The target is ADP-ribose glycohydrolase OARD1.

Target sequence, numbered from its first residue: MAGSPNEDSEGSRITYVKGDLFACPQTDSLVHCISEDCRMGAGIAVLFKKKFGGVQELLNQQKKSGEVAVLKRDGRYIYYLITKKRASHKPTYENLRKSLEAMKSHCLKNGVTDLSMPRIGCGLDRLQWENVSAIIEEVFEATDIRITVYTL

Starting nanobody, numbered sequentially from its first residue: QVQLVESVGGLVQPGDSLRLSCAASGPDVPIRDYAWFRQVPGKEREFVSHIFKNGAGIYADSVEGRFTISRDSAKRTVYLQMNTLAPEDTAAYYCAAATKSGGPWYLPERYDSWGQGTLVTVSS

Every structure and every change in binding described here is a model's prediction; none has been measured.

The first step makes the mutation G103L in CDR3, and predicted binding is stronger. Gly103 of the binder has no lasting contact with the target, while Leu103 only grazes the target's Arg97. So slight a contact does not really explain the gain, though leucine does offer a greasy surface that glycine lacks. G103L is carried forward.

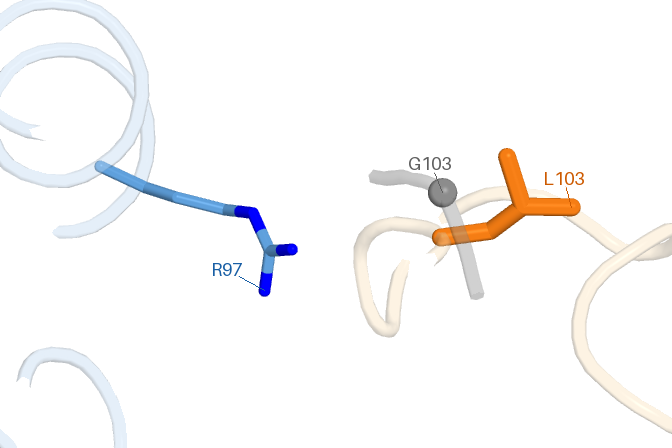
Close-up of G103L beside the target's Arg97, with the old side chain in gray, the new one in orange and the target in blue. Here and below, any dashes link polar atoms that lie close in one sampled model; only those that persist from model to model count as bonds in the text.

The second step adds A56G in CDR2. The modelled interface improves again over the best design so far. Ala56 of the binder rests against Glu130 and Asn131 of the target; Gly56 makes only light contact with both, while the binder's Phe52 now also packs against Asn131. A likely reason is that removing the methyl group relieves a tight spot. A56G is kept.

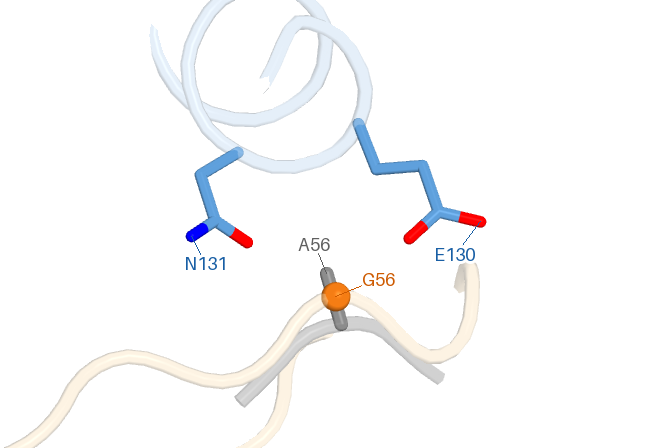
Close-up of A56G with the target's Glu130 and Asn131.

Next comes W105E, in CDR3, and predicted affinity falls. Trp105 of the binder lies against the target's Tyr93, Glu94, Arg97 and Ile135. Glu105 forms a salt bridge with Arg97 but gives up the rest, and the backbone hydrogen bond from the binder's Gly102 to Arg97 is lost too. One ion pair probably cannot replace the broad aromatic surface, especially with the target's acidic Glu94 nearby. The best design so far stays as it was.

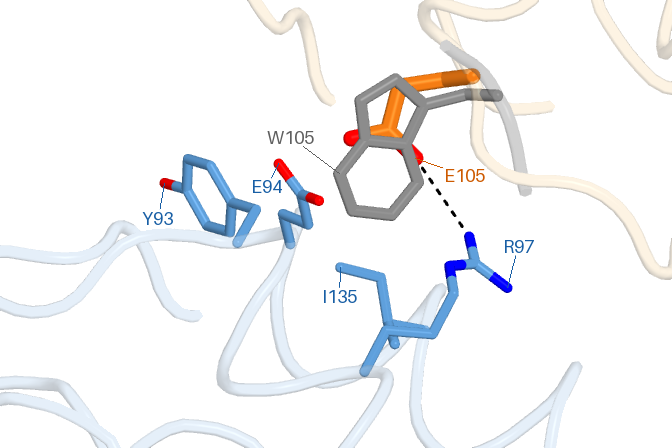
Close-up of W105E with the target's Tyr93, Glu94, Arg97 and Ile135.

The following step combines R32K in CDR1 + Y106H in CDR3, and the pair is predicted to impair binding. Lys32 keeps the salt bridge that Arg32 makes with the target's Glu141. His106, by contrast, has only a glancing contact with Glu94, against which Tyr106 packs. Phe52 also loses its contact with Glu138, and Gly102 its backbone hydrogen bond to Arg97. The smaller aromatic ring at 106 may contribute, but the two mutations are not separated here. Neither is retained.

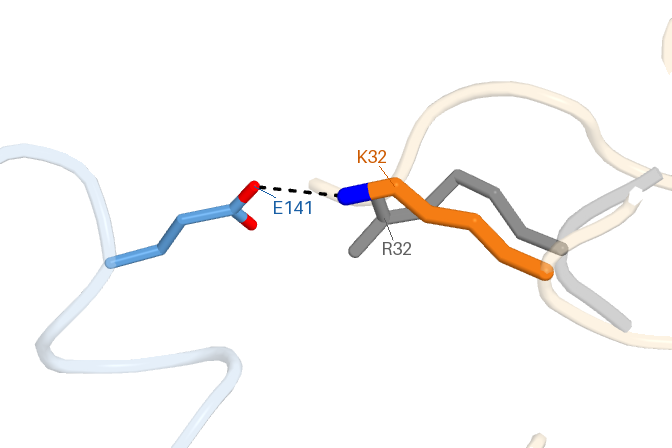
Close-up of R32K with the target's Glu141.

D28T in CDR1 + P104G in CDR3 is tried next, and predicted binding is much weaker. Residue 28 has no lasting contact before or after. Pro104 packs on the target's Arg97, whereas Gly104 scarcely reaches it. Around them, Phe52 loses Glu138 and Ser101 loses its hydrogen bond to Glu141, while Gly102 gains a backbone hydrogen bond to Glu138. The contacts point towards the loss of the proline side chain, without proving it. Both mutations are dropped.

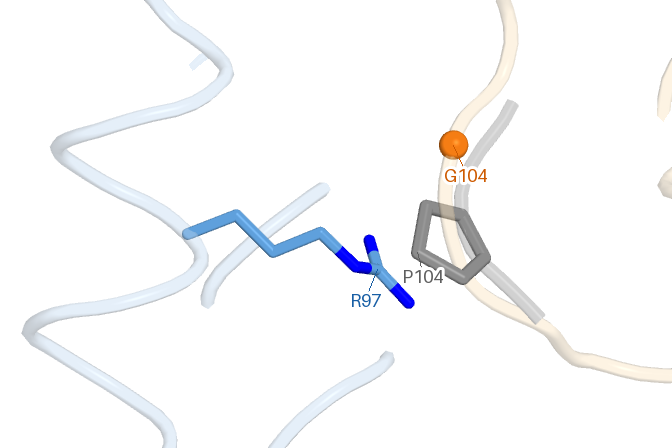
Close-up of P104G with the target's Arg97.

With N54K, in CDR2, the modelled interface deteriorates. The side chain of Asn54 hydrogen-bonds to the backbone of the target's Glu130. Lys54 instead packs on Glu10 and forms a salt bridge with Glu137, and Gly56 gains a backbone hydrogen bond to Glu130. On paper this looks like a fair exchange, so the contacts alone do not account for the loss; perhaps the long, flexible lysine pays more to be held in place than the compact asparagine. Asn54 remains.

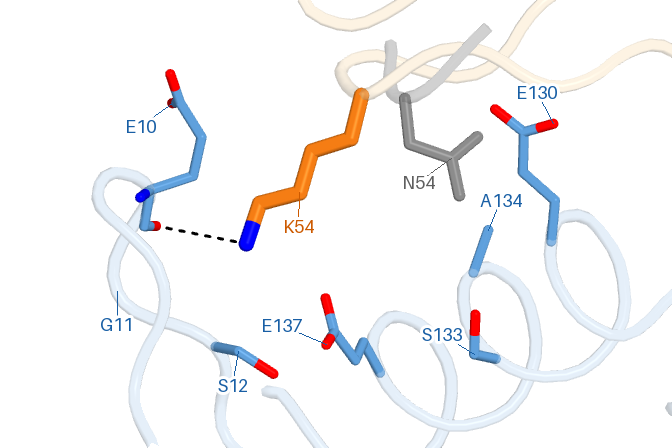
Close-up of N54K with nearby target residues, including Glu10, Glu130 and Glu137.

Position 105 is revisited with W105I, and predicted affinity falls sharply. Ile105 has no lasting contact with the target, so everything Trp105 holds at Tyr93, Glu94, Arg97 and Ile135 is gone. Isoleucine is hydrophobic but smaller and not aromatic, which suggests that greasiness alone is not enough here. Trp105 stays in the best design so far.

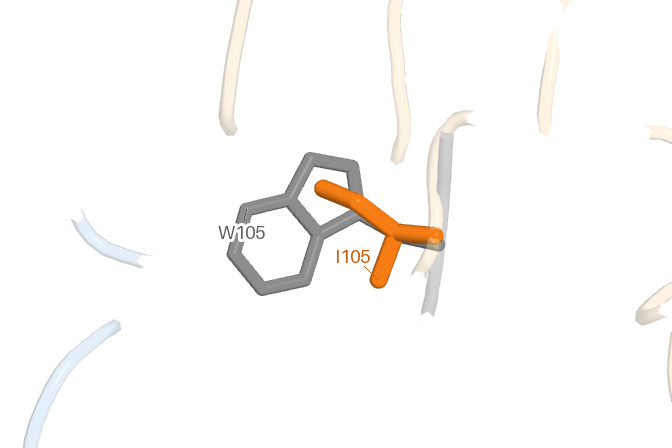
Close-up of W105I, with the old binder laid onto the new pose and no target residue close enough to be drawn.

S101N + Y106H, both in CDR3, leaves predicted binding about unchanged. Ser101 hydrogen-bonds to the target's Glu141; Asn101 keeps that bond and adds packing and a hydrogen bond to the backbone of Glu138. His106 again has only slight contact with Glu94, and Gly102 loses its backbone hydrogen bond to Arg97. The extra polar contacts from asparagine may offset the losses, although the pair cannot show this directly. The best design so far is not replaced.

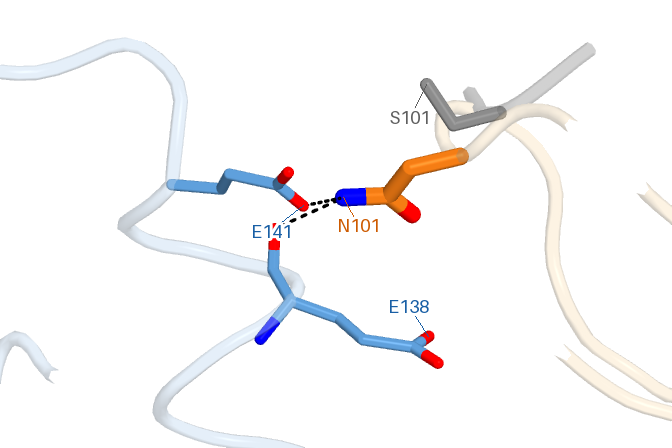
Close-up of S101N with the target's Glu138 and Glu141.

The next mutations are D33N in CDR1 + G57E in CDR2, and predicted binding is reduced. Asp33 places a negative charge near the target's Glu138; Asn33 removes that charge and merely brushes the same residue. Glu57 preserves the backbone hydrogen bond that Gly57 makes to Asn131. Since D33N relieves a repulsion, the new acidic side chain at 57, on a glutamate-rich surface, is the likelier culprit, but this is not isolated. Both are set aside.

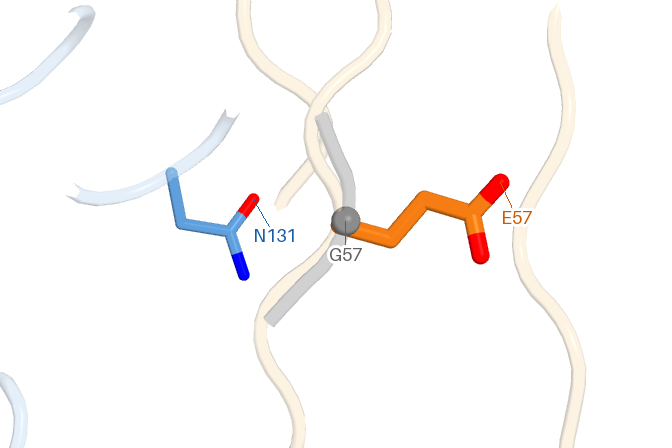
Close-up of G57E with the target's Asn131.

K53S in CDR2 + G102Y in CDR3 follows, and the pair is predicted to improve binding. Residue 53 has no lasting contact in either form. Tyr102 keeps the backbone hydrogen bond to the target's Arg97 and adds packing against Glu138 and Glu141. In exchange, Arg32 loses its salt bridge with Glu141, Ser101 its hydrogen bond to the same residue, and Phe52 its contact with Ile135. The broad tyrosine side chain plausibly outweighs these losses, though K53S cannot be excluded as a contributor. Both mutations join the best design so far.

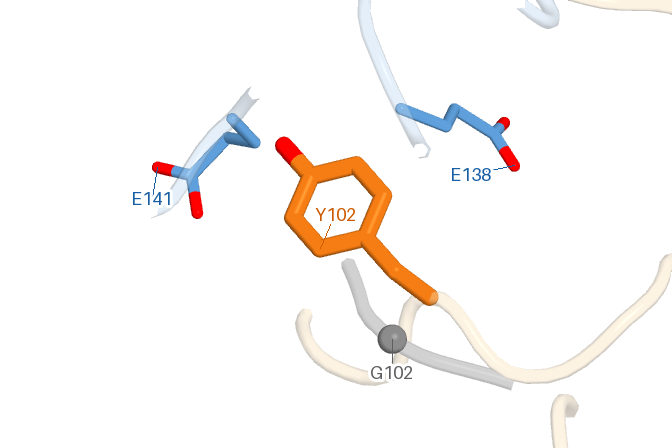
Close-up of G102Y with the target's Glu138 and Glu141, the old binder laid onto the new pose.

D28N, in CDR1, leaves predicted affinity essentially where it was. Neither Asp28 nor Asn28 has a lasting contact with the target, which fits the small effect of removing a charge here. The mutation is not adopted.

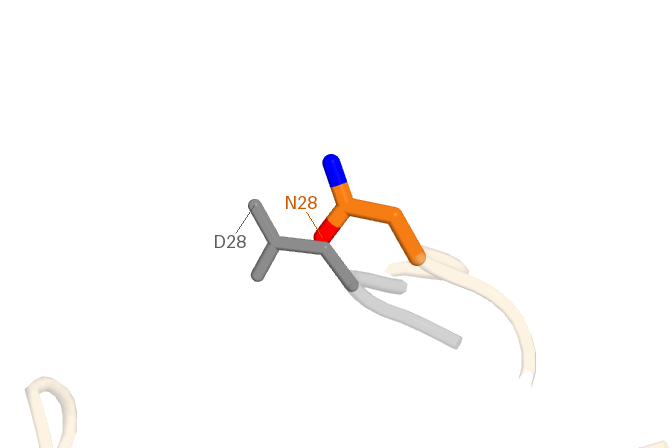
Close-up of D28N, with no target residue close enough to be drawn.

P108L, in CDR3, also brings no real change in predicted binding. Residue 108 does not contact the target as proline or as leucine. Tyr106 does lose a hydrogen bond to the target's Glu94, which suggests that this bond adds little to the prediction. Pro108 is retained.

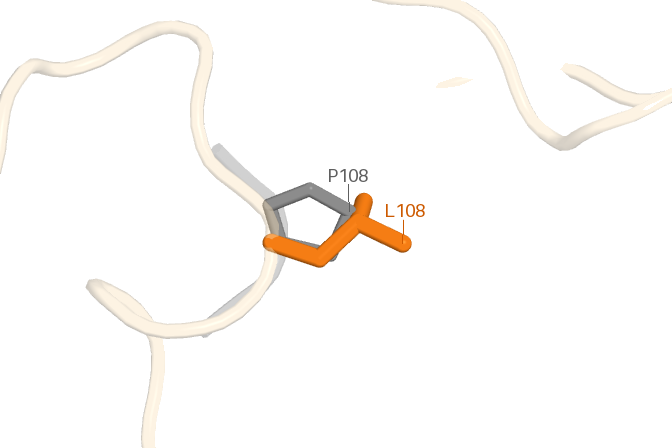
Close-up of P108L, with no target residue close enough to be drawn.

G56N + G57L, neighbors in CDR2, makes predicted binding far weaker. In the best design so far, Gly56 lightly touches the target's Glu130 and Asn131, and Gly57 makes a backbone hydrogen bond to Asn131. With both replaced, the model no longer places this stretch reliably, so no new contacts can be read from it. Two added side chains may crowd the close approach, but which matters more is not clear from this step. Both glycines stay.

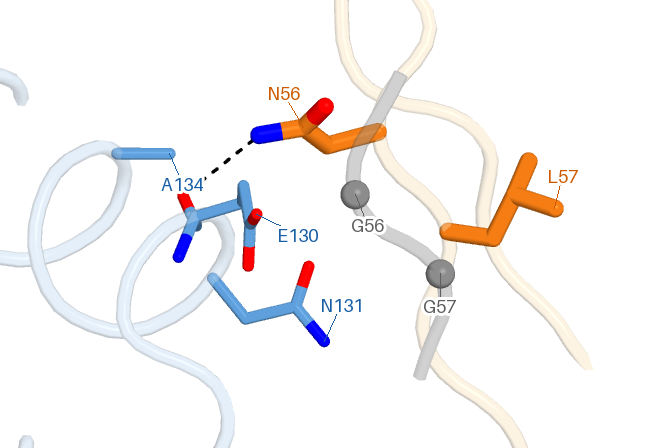
Close-up of G56N + G57L with the target's Glu130, Asn131 and Ala134.

In CDR1, R32I + D33A yields predicted binding that is about the same. Arg32 no longer has a lasting contact in the best design so far, and Ile32 only skims the target's Glu138. Ala33 removes the negative charge that Asp33 holds near Glu138. Phe52 regains Ile135, while Tyr106 loses its hydrogen bond to Glu94. These modest shifts may simply balance. The pair is not carried forward.

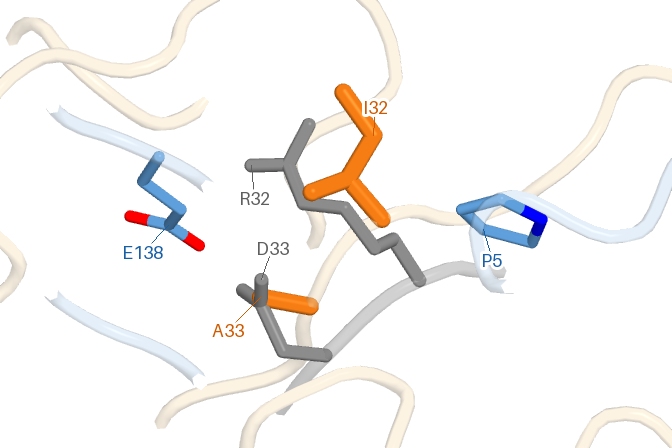
Close-up of R32I + D33A with the target's Pro5 and Glu138.

K100R + P108L, both in CDR3, again leaves predicted affinity unchanged within the model's resolution. Neither position has a lasting contact before or after, and K100R keeps the positive charge, so a small effect is unsurprising. The best design so far stands.

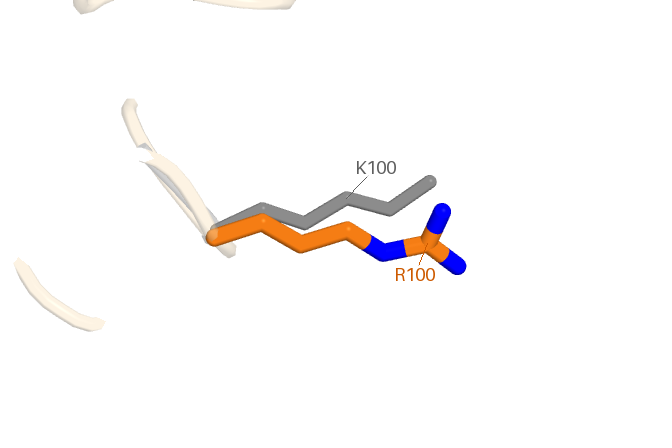
Close-up of K100R, with no target residue close enough to be drawn.

The last step tests G56N alone, and predicted binding is far weaker. Asn56 packs on the target's Glu130, yet that added contact brings no benefit, and Tyr106 loses its hydrogen bond to Glu94. Because the single mutation is enough for a large loss, the likely problem is side-chain bulk at 56. Gly56 is kept.

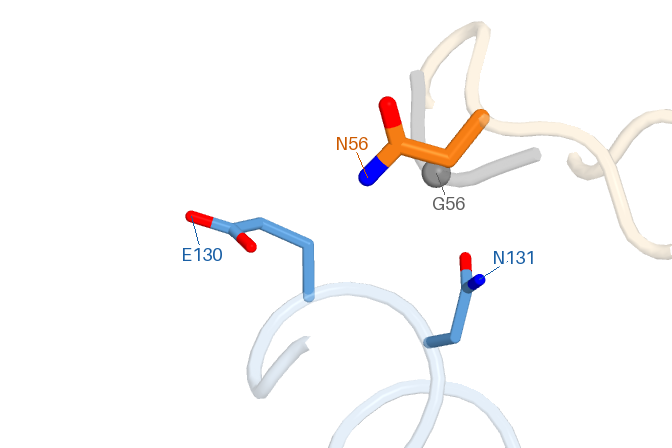
Close-up of G56N with the target's Glu130 and Asn131.

The overall best design therefore carries G103L + A56G + K53S + G102Y, and its predicted binding is far stronger than that of the starting nanobody.

Final nanobody sequence: QVQLVESVGGLVQPGDSLRLSCAASGPDVPIRDYAWFRQVPGKEREFVSHIFSNGGGIYADSVEGRFTISRDSAKRTVYLQMNTLAPEDTAAYYCAAATKSYLPWYLPERYDSWGQGTLVTVSS

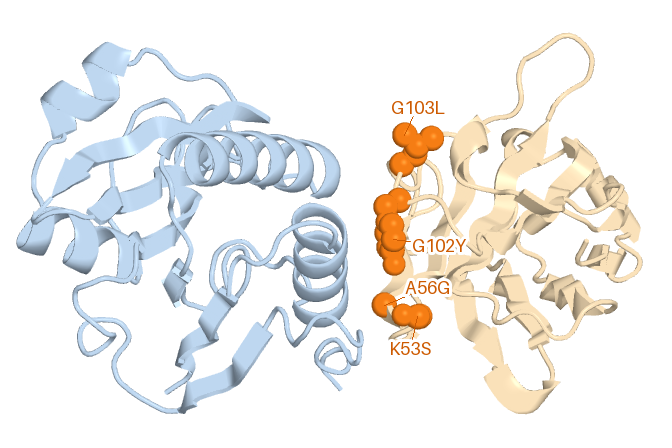
The whole final complex, with the target in pale blue, the binder in pale orange and the side chains that differ from the start as orange spheres.

The predictions favor a binder that sets a broad aromatic side chain against the target's Tyr93, Glu94, Arg97 and Ile135. Trp105 fills this role, and neither an acid nor a smaller aliphatic residue replaces it. A second aromatic at 102, over Glu138 and Glu141, appears helpful, with the caveat that it arrives together with K53S. Pro104 probably matters for its packing on Arg97, though its only test also includes D28T.

In CDR2, the predictions favor no side chain at all at 56: alanine is weaker than glycine, and asparagine far weaker. Gly57 also looks best left alone, but both of its replacements are tested in pairs. Asn54, compact and polar, suits the backbone of Glu130 better than lysine does. Phe52, Ile58 and Arg110 are never varied; their contacts, including the salt bridge from Arg110 to Glu138, are reasons to keep them rather than proof of their value.

Positions 28 and 108 lie away from the target and tolerate the single mutations D28N and P108L. The main things to avoid are bulk at 56, the loss of the tryptophan at 105 and, more tentatively, added negative charge near the target's many glutamates. A new salt bridge is no guarantee of a gain: W105E and N54K each form one, and both are predicted to weaken binding.